Designing a nanobody against a DUF1659 protein

Our target is a DUF1659 domain-containing protein from a Syntrophomonadaceae bacterium: MSTPILFVRERNQVGQGDKKPRFTVVGTVGTDLTINVNHIRKSELEQIASKIDGEIVYLTREKDSEERD

Our starting binder is this nanobody, numbered sequentially along its chain: QVQLQESGGGLVQPGGSLRLSCAASGSDLYIPAMGWYRQPPGKQREWVATIRHSGRAEYADSVKGRFAISRDNAKNTVYLQMNDLKPEDTAVYYCNARANGRDSWGQGTQVTVSS

The site on the target comprises a helix bearing K42, E46, A49 and S50, a loop with D53 and G54, and a strand from E55 to Y58, with T3 nearby. At the outset, the nanobody's CDR1 lies across helix and strand, CDR2 faces S50 and D53, and CDR3 meets the strand.

All structures and binding effects here are computed, and none has been tested by experiment. Each variant is made from, and compared with, the best design so far, which we call the template.

Variant 1. R98N, in CDR3, is predicted to impair binding. In the template, R98 lies against the target's E55 and forms a salt bridge with it. Asparagine is shorter and neutral, so losing that charge pair is a likely cause, though the variant has no reliable pose to inspect.

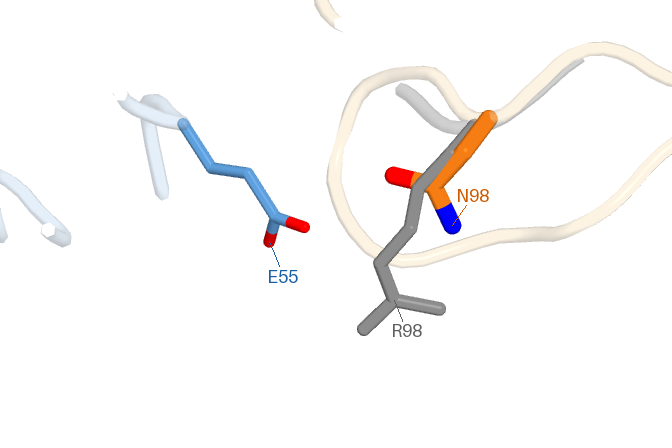
R98N beside target E55, with the old side chain in gray, the new one in orange and target residues in blue. Dashes in these pictures mark polar contacts in a single prediction; some don't hold up in repeat predictions, and the text doesn't count them.

Variant 2. With S54L in CDR2, binding is predicted to be impaired. The serine hydrogen-bonds to the target's D53, whereas leucine offers that carboxylate only a larger, greasy group. The model cannot place this variant with confidence, so the explanation is an inference.

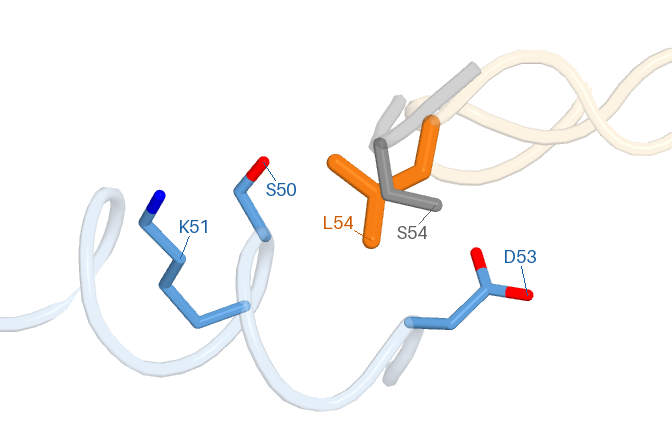
S54L with target S50, K51 and D53.

Variant 3. Y30H, in CDR1, is predicted to impair binding severely. The tyrosine rests on the target's E46, A49, S50 and I56, and hydrogen-bonds to the backbone of S50 and G54. Histidine yields no dependable pose; its smaller, more polar ring probably covers this patch poorly.

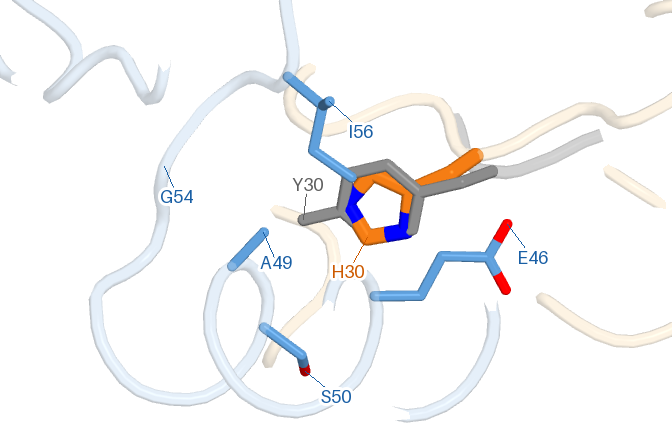
Y30H with target E46, A49, S50, G54 and I56.

Variant 4. Together, Y30S and the CDR2 mutation E58V are predicted to impair binding greatly. The pose is uncertain. Serine removes the ring that spans helix and strand, while the binder's E58 has no lasting target contact to lose. That makes position 30 the likelier cause, although the pair does not isolate it.

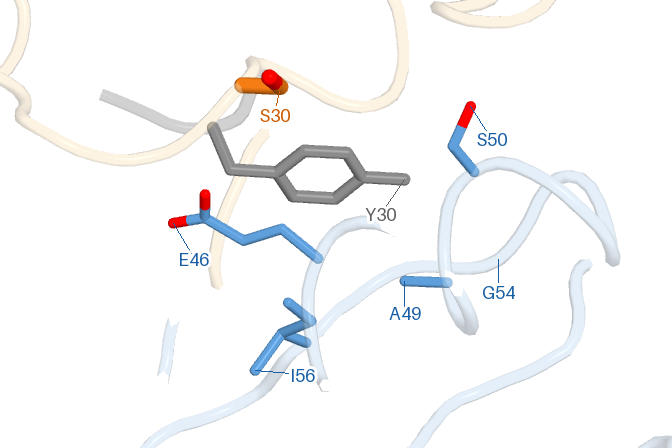
Y30S, overlaid on the template's pose, with target E46, A49, S50, G54 and I56.

Variant 5. S54H is predicted to impair binding. Histidine can form hydrogen bonds, yet no convincing complex emerges. Polarity alone seems insufficient here: reaching the target's D53 may take a donor as compact as serine.

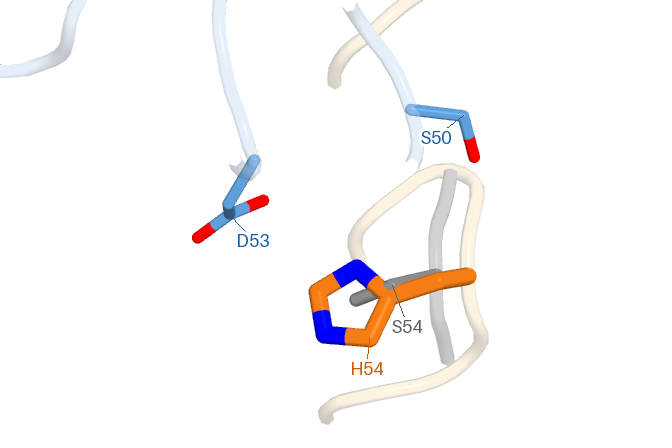
S54H with target S50 and D53.

Variant 6. Combining H53L in CDR2 with G101A in CDR3 is predicted to impair binding. The binder's H53 sits against the target's S50 and hydrogen-bonds to it, whereas leucine only grazes S50 and D53. Position 101 skims the strand as either glycine or alanine. The lost hydrogen bond is a plausible cause, but we cannot separate the two mutations.

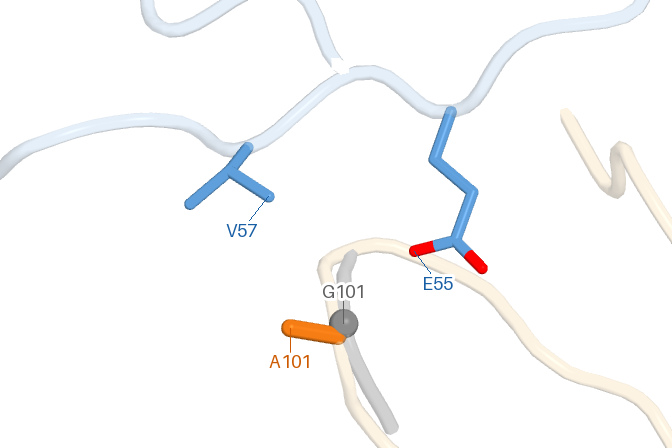
G101A with target E55 and V57.

Variant 7. E58D is predicted to leave binding about the same. It shortens the binder's side chain while preserving its charge, and neither version makes a persistent target contact. We still have the starting design as our template.

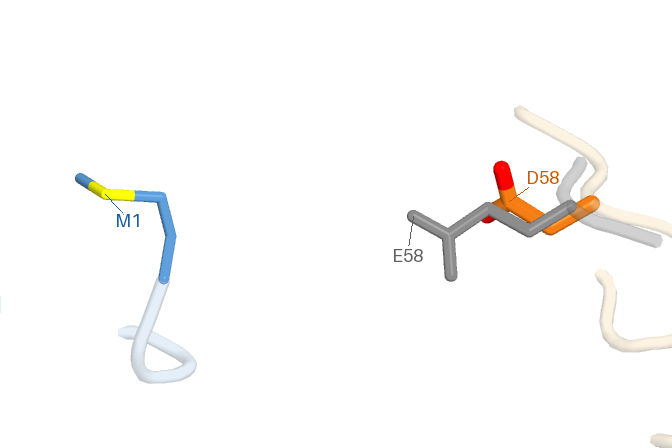
E58D with target M1.

Variant 8. Y30F, paired with R52K in CDR2, is predicted to improve binding. Phenylalanine keeps the ring against the target's E46, A49, S50 and I56 but gives up the hydrogen bonds to the backbone, suggesting that the ring matters more than the hydroxyl. Lysine stays positive and lies against the target's D53, as arginine does. These contacts do not explain the gain, and neither mutation can claim it alone. Both enter the template.

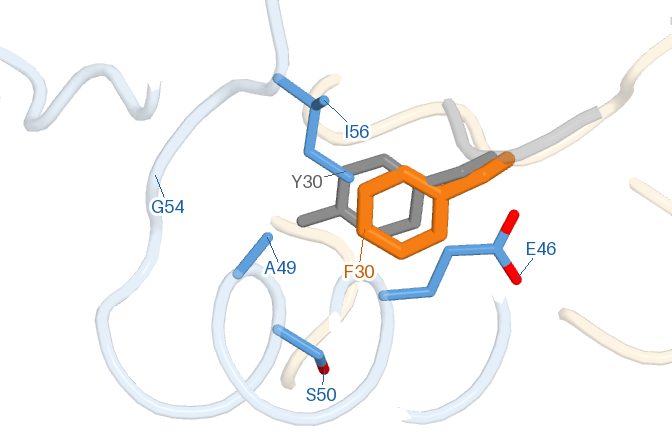
Y30F with target E46, A49, S50, G54 and I56.

Variant 9. The CDR1 mutation P32A is predicted to improve binding. Alanine leans on the target's E55 just as proline does, and the gains appear elsewhere. The binder's D28 forms a backbone hydrogen bond with target K42, L29 settles against target Y58, and the F30 backbone hydrogen-bonds to that same tyrosine. Removing proline's rigid ring may let the loop fit more closely. We carry A32 forward.

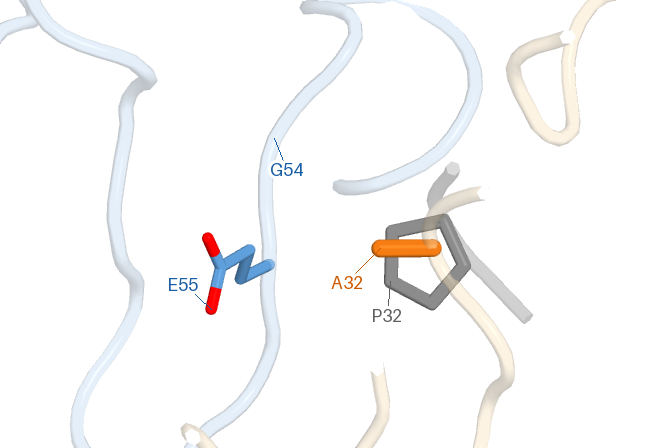
P32A with target G54 and E55.

Variant 10. S54Y is predicted to impair binding. Tyrosine reaches the target's S50 and K51 and hydrogen-bonds to K51, but the bond to D53 disappears. The new contacts apparently do not compensate. Leucine, histidine and tyrosine all point to a preference for the small serine.

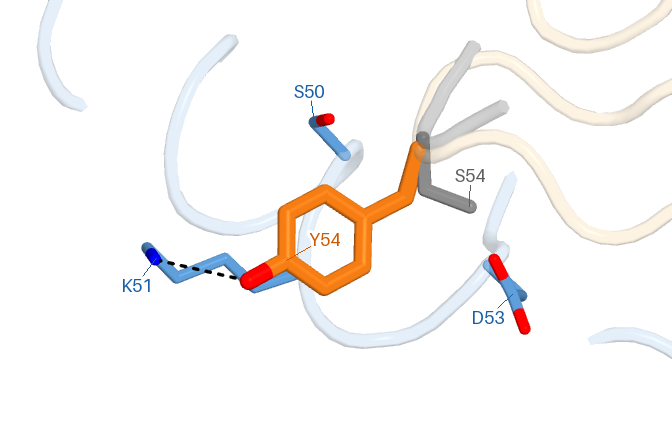
S54Y with target S50, K51 and D53.

Variant 11. Reverting two mutations, with F30Y and K52R, is predicted to make little difference to binding. Tyrosine occupies much the same patch and regains a hydrogen bond to the target's S50 backbone, while arginine remains against D53. So the advantage seen in variant 8 is not evident once A32 is present. The template keeps F30 and K52.

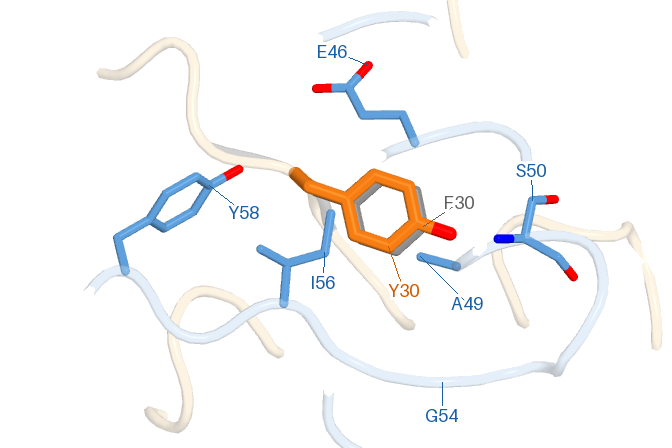
F30Y with target E46, A49, S50, G54, I56 and Y58.

Variant 12. For N100L, in CDR3, the prediction is impaired binding. The asparagine touches the target's Y58 and hydrogen-bonds to its backbone. Leucine keeps the touch but loses the bond, and the binder's L29 and F30 also lose their contacts with Y58. This suggests that N100 helps hold the strand and CDR1 in register.

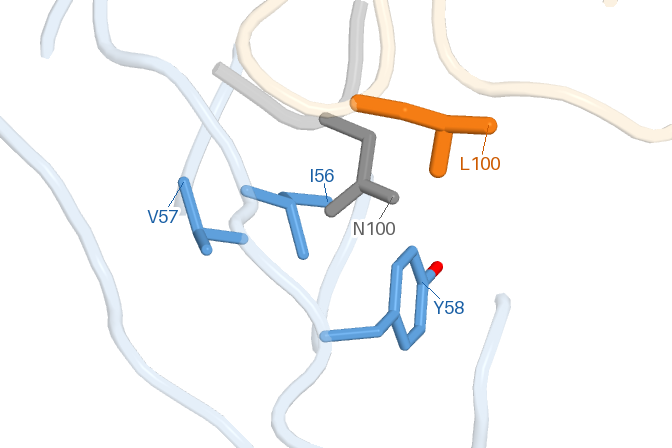
N100L with target I56, V57 and Y58.

Variant 13. A32V together with N100L is predicted to impair binding sharply. No trustworthy pose remains. The setback exceeds that of N100L alone, so valine appears to add a cost, perhaps because its branched side chain crowds the target's E55.

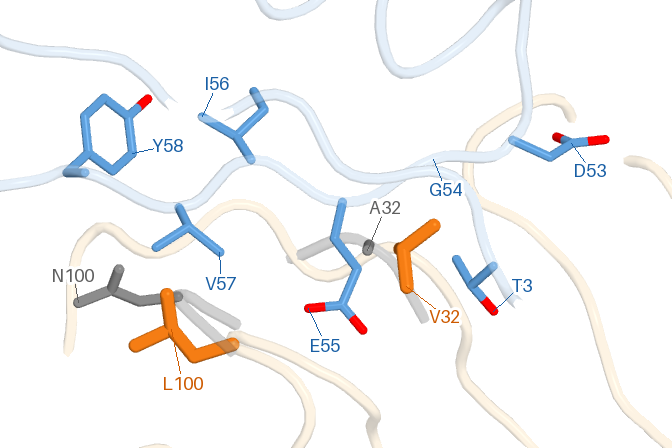
N100L and A32V with target T3 and the stretch from D53 to Y58.

Variant 14. E58K, with R102L in CDR3, is predicted to leave binding essentially unchanged. One mutation reverses a charge and the other removes one, but neither binder position engages the target steadily, before or after. That probably explains the tolerance, and the template stays as it is.

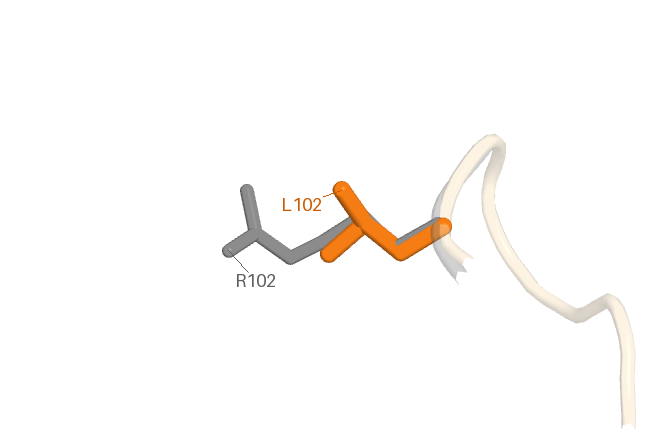
R102L, with no target residue close enough to be drawn.

Variant 15. L29G in CDR1 plus R98A is predicted to impair binding. Glycine reduces the leucine's packing against target Y58 to a glancing touch, and alanine gives up both the packing and the salt bridge with target E55. Either loss could contribute, though variant 1 independently supports keeping R98.

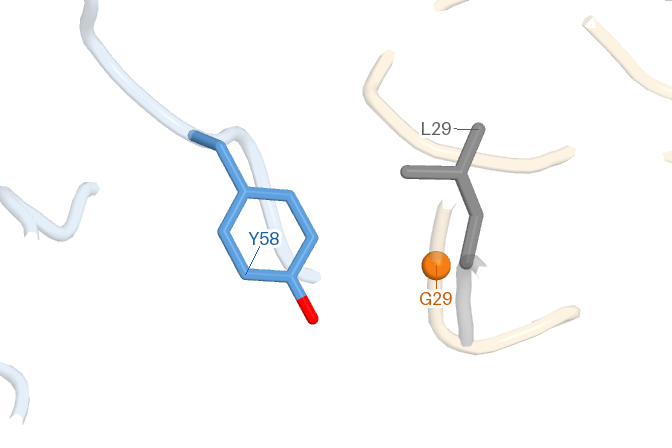
L29G with target Y58.

Variant 16. A32Y is predicted to impair binding heavily. Alanine fits against the target's E55, while tyrosine leaves the model without a credible complex. As with valine, we can infer that there is little spare room beside the strand.

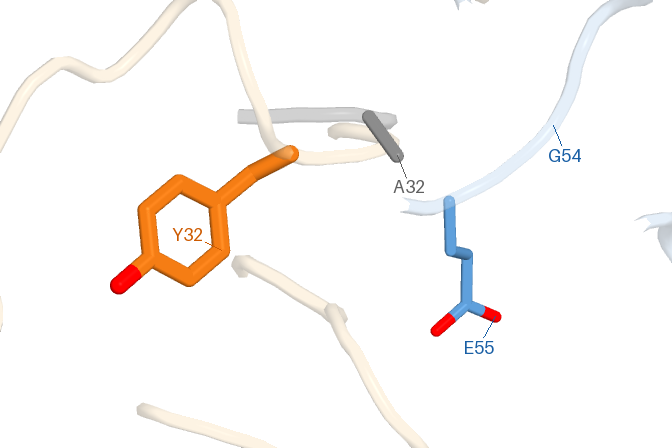
A32Y, overlaid on the template's pose, with target G54 and E55.

The best design overall is variant 9, carrying Y30F, P32A and R52K. It is predicted to bind far better than the starting nanobody, and its modelled interface is moderately confident.

Its sequence is: QVQLQESGGGLVQPGGSLRLSCAASGSDLFIAAMGWYRQPPGKQREWVATIKHSGRAEYADSVKGRFAISRDNAKNTVYLQMNDLKPEDTAVYYCNARANGRDSWGQGTQVTVSS

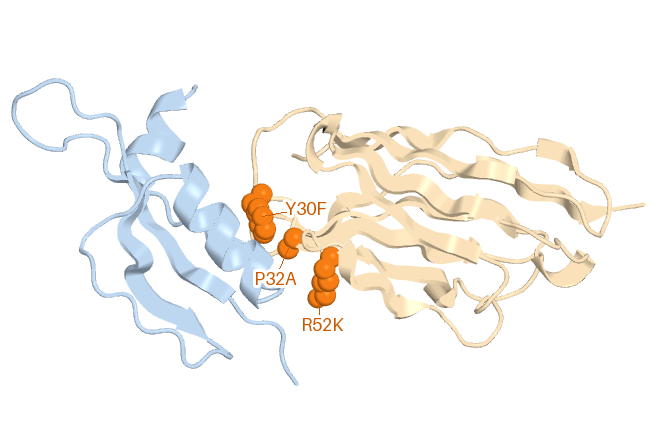
The whole final complex, with the target in pale blue, the binder in pale orange and the side chains that differ from the start as orange spheres.

So what does this target want from a binder? In CDR1, the predictions favor a large aromatic ring at position 30, phenylalanine or tyrosine, over the target's E46, A49, S50 and I56. They favor a small alanine at 32, which appears to let L29 and the F30 backbone meet target Y58. In the final model, D28 adds a backbone hydrogen bond and a salt bridge to target K42.

Around the target's D53, they favor the compact hydroxyl of S54, flanked by lysine or arginine at 52 and by R56, whose salt bridge is never varied here. H53 supplies a hydrogen bond to target S50, though it is only changed as part of a pair. Along the strand, they favor the positive R98 against target E55 and the amide of N100 against the Y58 backbone. Binder positions 58 and 102 appear tolerant.

The predictions argue against small or more polar replacements for the ring at 30, bulk at 32 or 54, removing the charge at 98, and trading the hydrogen bond at 100 for hydrophobic contact alone.